The target was a dinitrogenase iron-molybdenum cofactor biosynthesis domain-containing protein.

Target sequence: MSIKVAVASSDGKYINQHFGMASQFLIFQLNDDGTHKFLELRENKPACGVDGHSATSMEDSVKLIADCQVVIASQIGPGAIDILLENNIDPYIAPTFIEDALEKMVEIRKKKND

Starting minibinder sequence: QSSSEVYVEAMAKLEELMKELDKIKSPEERKKFKEAMAEYFEKFFKEKGKKRLYYIFLFYILLN

The two are predicted to dock like this:
Amino acid sequence: MSIKVAVASSDGKYINQHFGMASQFLIFQLNDDGTHKFLELRENKPACGVDGHSATSMEDSVKLIADCQVVIASQIGPGAIDILLENNIDPYIAPTFIEDALEKMVEIRKKKND
Amino acid sequence: QSSSEVYVEAMAKLEELMKELDKIKSPEERKKFKEAMAEYFEKFFKEKGKKRLYYIFLFYILLN
């Protein structure tokens, strides 16, 4: 069984974006055998706010990654924790290289399944 | 207590413990300290009925 993992990264190498401010998410497939595969980039397009400033809403980000079981960002605020969990998206914090975070995610998934 | 409230409390403790971990130079002693941190948060989240949050903290501990 594979899962989808959303990663908040602007450069495709390092997890460098805060979940609430992420301009894009890189989507990976993480397989039970510990391998992973890059699937696509999803852009988080700003919408005009009531007072005219550009904003990426929490709801927009959750909707964009709603098919993912996991999200990894450099930071995730407490308000986002409640919303992500309610939408069955498990949040993780890893200001590090994407490859290292995905390898560790395999380890965490084994511990959750045991 | 809400998941966000439990998360905030746990993050404050994590920051405190990470400062103590930074003072430890021996790889063996760092590993022992990280194992103790993981045990602390596992018990903490079990008592709060928020086991899903434990894995956020375990993941962070194992990365550092």

Every structure here, and every verdict on whether a change strengthened, weakened or maintained binding, came from computation rather than measurement.

## Step 1: Y60→M

We begin in the binder's third helix, where Y60→M left predicted affinity about the same. The tyrosine had rested against I93, on a strand of the target, and methionine did likewise. Both side chains offer an isoleucine some nonpolar surface, so this contact apparently needed neither the ring nor its hydroxyl. The starting design remained the incumbent, the best so far and the basis for the next change.

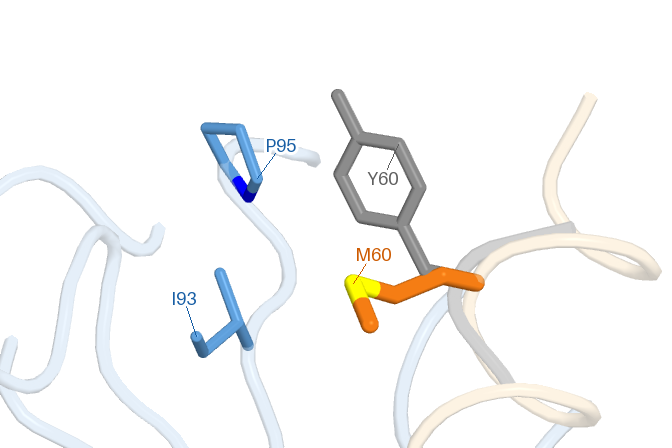
Y60→M beside target I93 and P95, with the old side chain in gray, the new one in orange and the target's residues in blue. Throughout, dashed lines are the polar contacts of just the one model drawn; some don't hold up in repeat predictions, and the text doesn't count them.

## Step 2: S4→N and L63→E

Next came S4→N in the binder's first helix and L63→E in its third, and the pair ranked far worse. Serine had touched target P78 and hydrogen-bonded to D82, whereas asparagine merely lay against D82. Leucine had reached target A94, T96 and K104, whereas glutamate kept only K104. Either the lost hydrogen bonds or a charge in place of nonpolar packing could have been responsible, and neither change was kept.

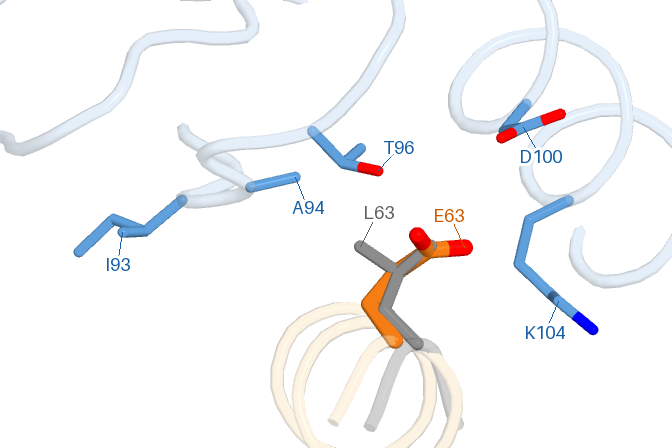
L63→E with target I93, A94, T96, D100 and K104.

## Step 3: S3→Y and L63→D

With S3→Y and L63→D, predicted affinity fell. At binder position 3, serine had only grazed the target, while tyrosine leaned on target L85 and made a backbone hydrogen bond to D82. At position 63, aspartate formed a salt bridge with target K104 but gave up A94 and T96. The new contacts seemingly did not cover the cost, although this pairing could not separate the effects of the two changes.

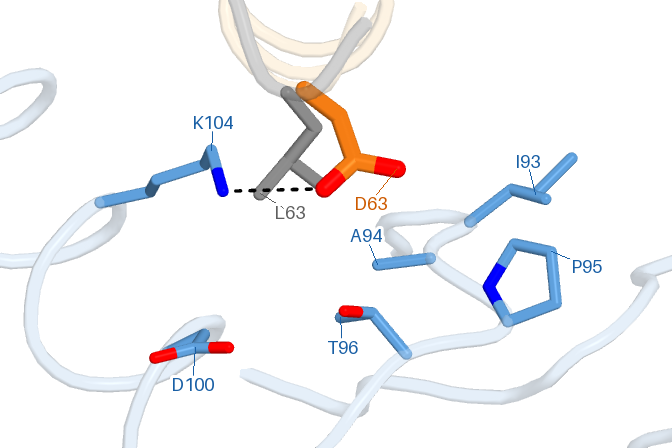
L63→D near target A94, T96, D100 and K104.

## Step 4: L62→K

The predicted effect of L62→K, in the binder's third helix, was neutral. Lysine preserved the leucine's contact with target K104 and also reached K111, bringing like charges close together. Its long hydrocarbon stem can pack much as a leucine does, so added packing may have offset the repulsion. The incumbent stood.

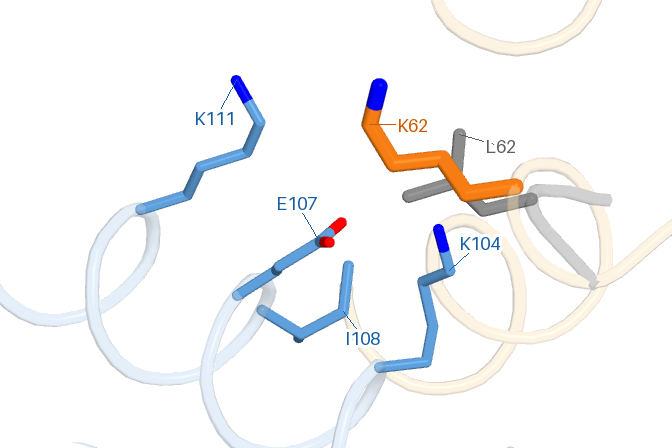
L62→K facing target K104, E107, I108 and K111.

## Step 5: L62→I

At the same position, L62→I also ranked level with the incumbent. Isoleucine held on to target K104 and added E107 and I108 along the same target helix. Notice that touching more of the target brought no predicted benefit, which suggested that packing at this position was not what limited the design. Leucine stayed.

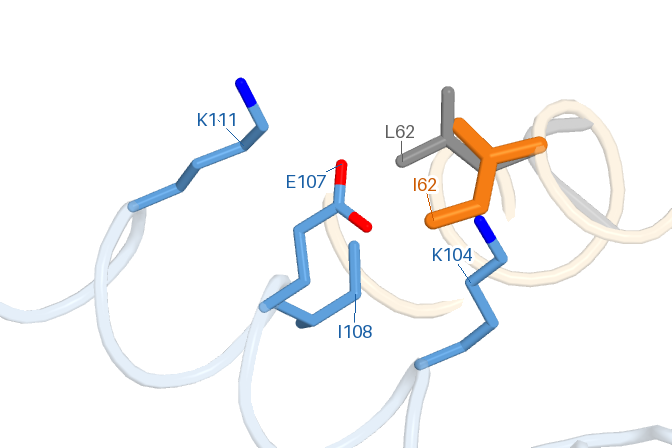
L62→I alongside target K104, E107, I108 and K111.

## Step 6: Y55→V

Y55→V, earlier in the third helix, was expected to hurt. The tyrosine had stretched from Y92 on a target strand to I108, K111 and K112 on a target helix. Valine reached only Y92. Nearby, binder L58 lost target I108 and binder F59 lost target I72, though binder M11 picked up target I93. The likely reading is that a short side chain could not span the gap between strand and helix, and Y55 was retained.

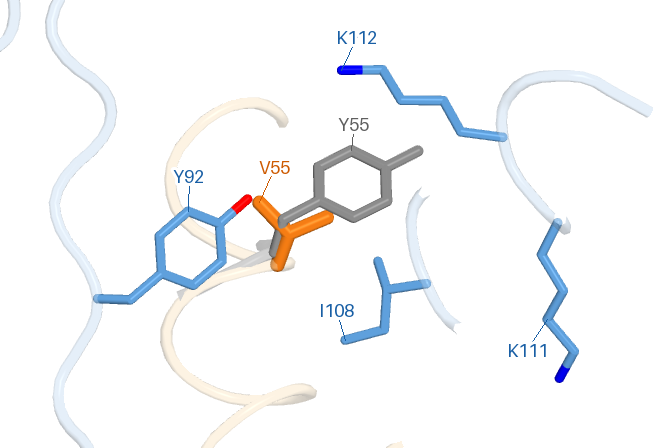
Y55→V among target Y92, I108, K111 and K112.

## Step 7: L58→M

The design carrying L58→M ranked worse. Methionine met the same target residues as leucine, I108 and K111, so the direct contacts did not explain the result. Its neighbours in the third helix did shift: binder Y55 let go of target K111, and binder L62 moved from target K104 to I108. Perhaps the branched, less flexible leucine kept this patch better organized. The incumbent was unchanged.

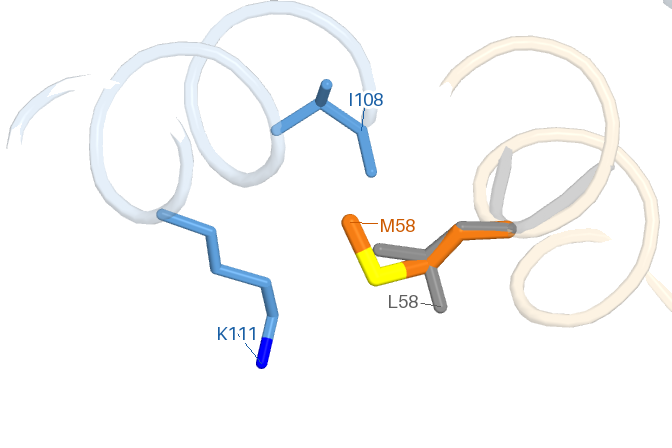
L58→M next to target I108 and K111.

## Step 8: L63→D

Now we come to L63→D on its own, and its predicted effect was negative. As in step 3, aspartate gained a salt bridge to target K104 and lost A94 and T96, while some packing elsewhere rearranged. This change was therefore enough to set the design back without S3→Y. A carboxylate pays a price for shedding water, and beside this partly nonpolar target loop the salt bridge probably failed to repay it.

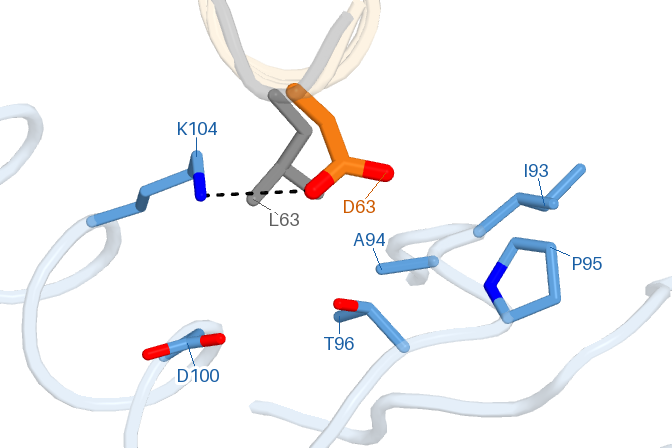
L63→D with target I93, A94, P95, T96, D100 and K104.

## Step 9: I56→W and L63→E

Predicted affinity fell steeply when I56→W was combined with L63→E. Binder I56, in the third helix, had touched target P91, and tryptophan spread onto I81, L85 and Y92 as well. Glutamate again lost target A94 and T96, and binder R52 lost its hydrogen bond to the backbone of target L85 and came near the like charge of K112.

The bulky ring may have displaced the arginine. But L63→E had also been part of the large drop in step 2, so the tryptophan could not be singled out. Both changes were discarded.

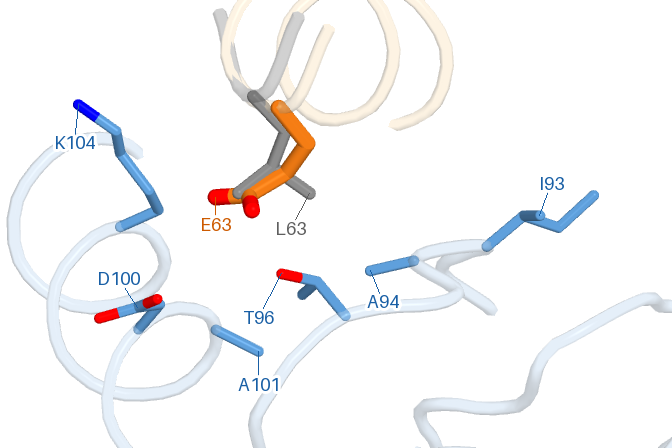
L63→E near target A94, T96, A101 and K104.

## Step 10: R52→H and L63→W

Together, R52→H and L63→W were expected to hurt badly. The arginine, in the binder's third helix, had lain against target L85, hydrogen-bonded to its backbone and formed a salt bridge with D90. Histidine, shorter and usually uncharged, did none of this and only brushed target K112. Tryptophan at binder position 63 met target T96 and D100, leaving A94 and K104.

Even the first helix was affected, as binder S4 and V8 came away from target P78. Either change might have unsettled the fit, and neither went forward.

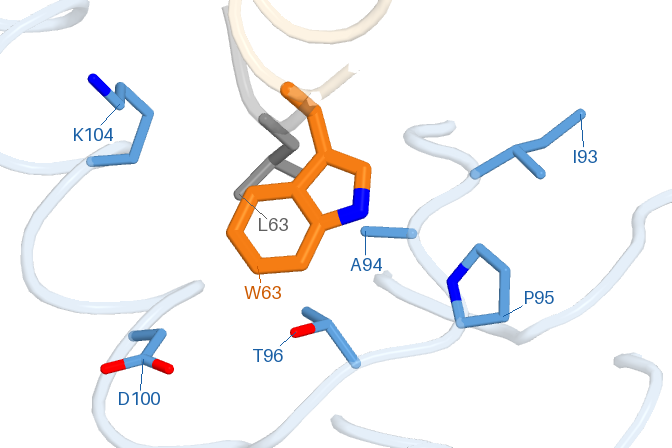
L63→W beside target A94, T96, D100 and K104.

## Step 11: E35→K

E35→K, in the binder's second helix, made no appreciable difference to the ranking. Neither glutamate nor lysine had any lasting contact with the target, which is presumably why a full reversal of charge was tolerated. The starting design was still the incumbent.

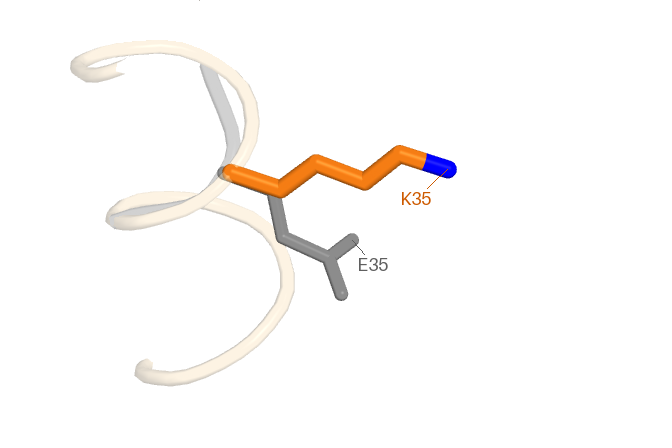
E35→K, with no target residue near enough to be drawn.

## Step 12: I56→V

With I56→V, predicted affinity rose. Valine is one carbon smaller than isoleucine, yet it kept target P91 and added Y92. Elsewhere, binder L53 settled against target L85, and binder S3 gained a backbone hydrogen bond to target D82. One interpretation is that trimming this side chain let the surrounding helices sit more snugly on the target. This design became the incumbent, and V56 was carried forward.

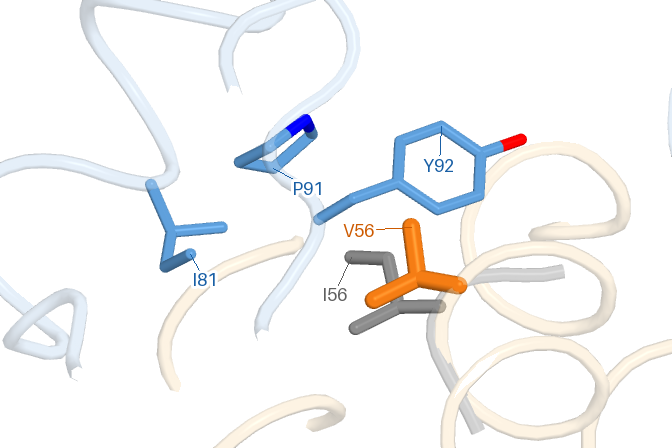
I56→V with target I81, P91 and Y92.

## Step 13: N64→Q

Adding N64→Q, at the binder's C-terminal tip, gave a design that ranked better. Neither amide side chain was in steady contact with the target, and binder S3 actually lost its backbone hydrogen bond to target D82. The contacts offered no explanation for the gain. The new incumbent carried both V56 and Q64.

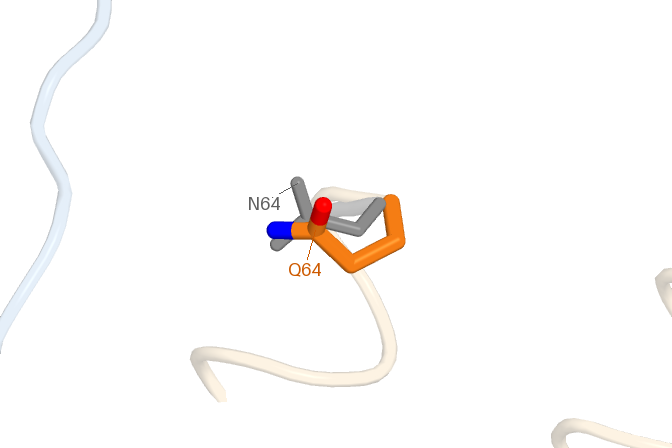
N64→Q, with no target residue close enough to appear.

## Step 14: L62→I and L63→S

The combination of L62→I and L63→S left predicted affinity essentially where it was. Isoleucine touched target K104 and I108, while serine made only glancing contact with A94 and K104. Around them, binder Y7 gained packing against target I76, binder L58 against target K111, and binder V56 traded target Y92 for I93.

So the packing of binder L63 could be given up, at least in this company. Other contacts may have compensated, or a small neutral residue may simply have been easier to accommodate than an acid. The incumbent kept both leucines.

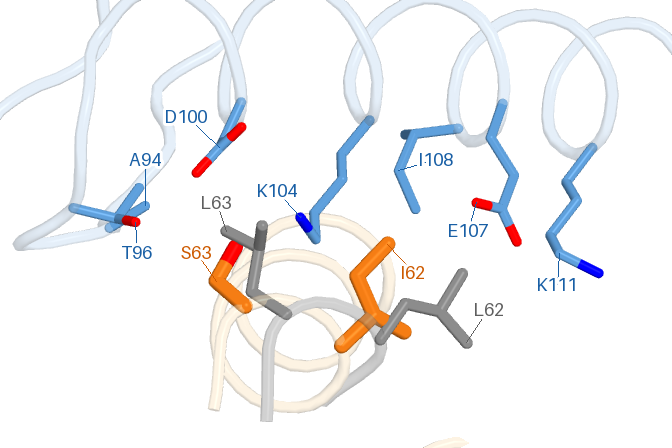
L62→I and L63→S near target A94, T96, K104 and I108.

## Step 15: S4→Y

Back in the first helix, S4→Y had a strongly negative predicted effect. Tyrosine still touched target P78, added G79 and preserved the backbone hydrogen bond to D82. What disappeared was the serine's other hydrogen bond to D82. Both residues carry a hydroxyl, but tyrosine holds it much farther from the main chain. This site appeared to need a small donor in just the right place, which would also fit the loss of hydrogen bonding with asparagine in step 2. Serine stayed.

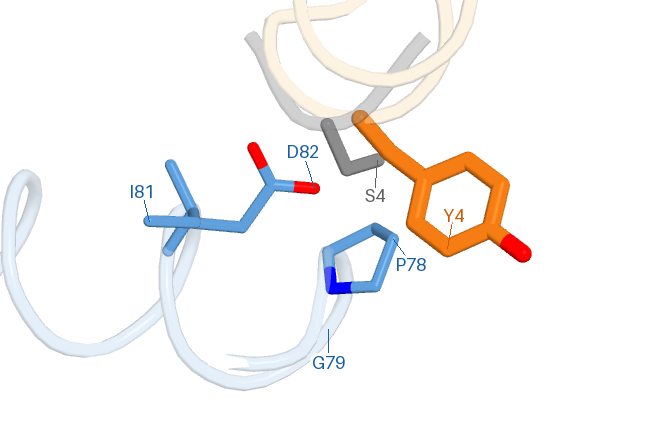
S4→Y beside target P78, G79, I81 and D82.

## Step 16: Y7→L

One helical turn along, Y7→L ranked far worse than the incumbent. The tyrosine had hydrogen-bonded to the backbone of target I76 while nestling against P78, I81 and I93. Leucine, shorter and without a hydroxyl, scarcely reached I81. The losses also spread, with binder V8 leaving target P78 and binder R52 losing its hold on target L85. Y7 thus looked like an anchor and was retained, though this step could not distinguish the value of its ring from that of its hydroxyl.

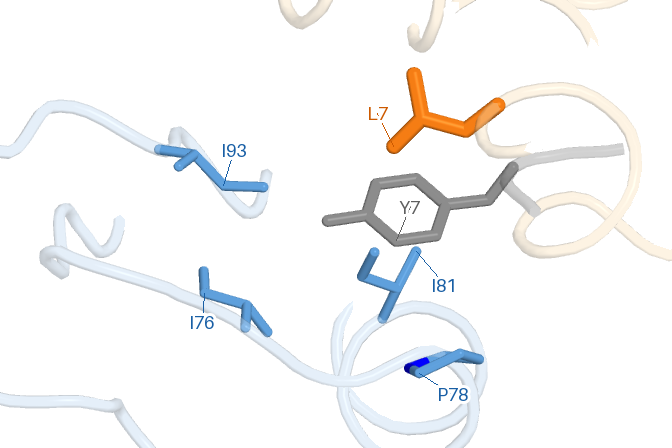
Y7→L among target I76, P78, I81 and I93.

## Step 17: K50→N and L62→E

K50→N, in a binder loop, arrived with L62→E, and the pair was expected to help. Binder K50 had made no persistent contact, and asparagine only skimmed target L85. Glutamate kept the leucine's packing against target K104 and formed salt bridges with K104 and K111, despite lying near the like charge of E107. Binder S3 also regained its backbone hydrogen bond to target D82, while binder L63 lost target T96.

An acid between two lysines is an appealing explanation, since lysine and isoleucine at binder position 62 had brought no gain. Still, neither change was tried alone, so the credit belonged to the pair, and both entered the incumbent.

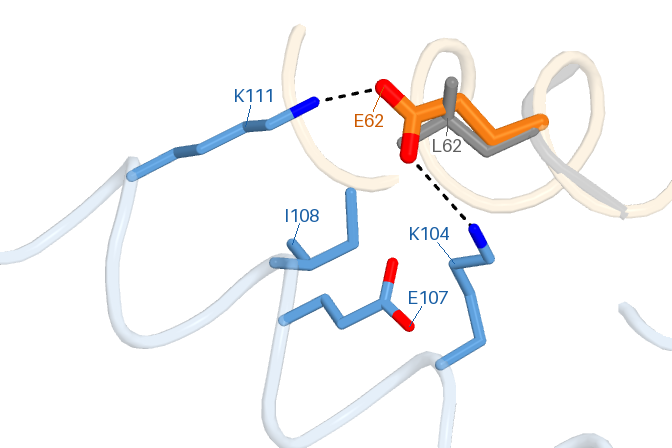
L62→E facing target K104, E107, I108 and K111.

## The resulting design and its lessons

The best design overall carried K50→N, I56→V, L62→E and N64→Q. It ranked far better than the start, and its interface was predicted with confidence.

Final sequence: QSSSEVYVEAMAKLEELMKELDKIKSPEERKKFKEAMAEYFEKFFKEKGNKRLYYVFLFYIELQ

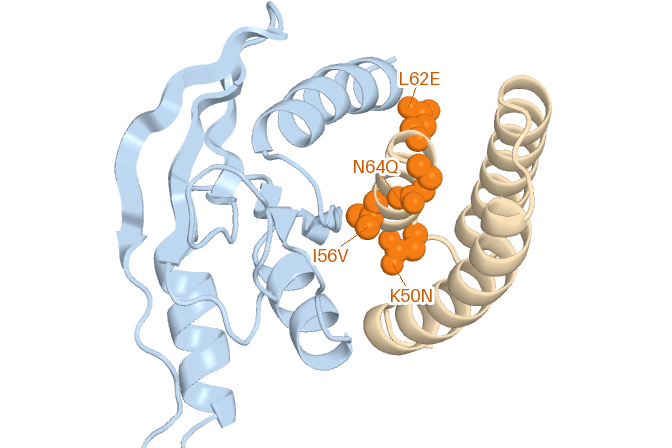
The whole final complex, with the target in pale blue, the binder in pale orange and the side chains that differ from the start as orange spheres.

So what did this target want from a binder? In the first helix, the predictions favored a small hydrogen-bonding serine at position 4, facing target D82, and a tyrosine at position 7, reaching the backbone of target I76 and covering P78, I81 and I93.

In the third helix, they favored a large aromatic at position 55 and leucine at 58 against the target helix around I108, with a compact valine at 56 against target P91 and Y92. Binder position 60 accepted either tyrosine or methionine. Binder F59 sat in a broad, largely nonpolar pocket that included target I72, Y92, M105 and I108, and binder R52 linked target L85 and D90. Their importance was inferred mainly from the modelled contacts, since F59 was never changed and R52 never alone. An acid at binder position 62, toward target K104 and K111, was favored in company with N50, and glutamine was preferred at 64 for no evident structural reason.

The predictions argued against bulk at binder position 4, shorter side chains at 7 and 55, and methionine at 58. They also disfavored an acid at 63, where leucine served and serine was tolerated alongside I62. Acids at binder positions 62 and 63 could each form a salt bridge with target K104, yet only the one at 62 appeared in a design with higher predicted affinity, so a charge pair had to be judged by its surroundings and by what it replaced.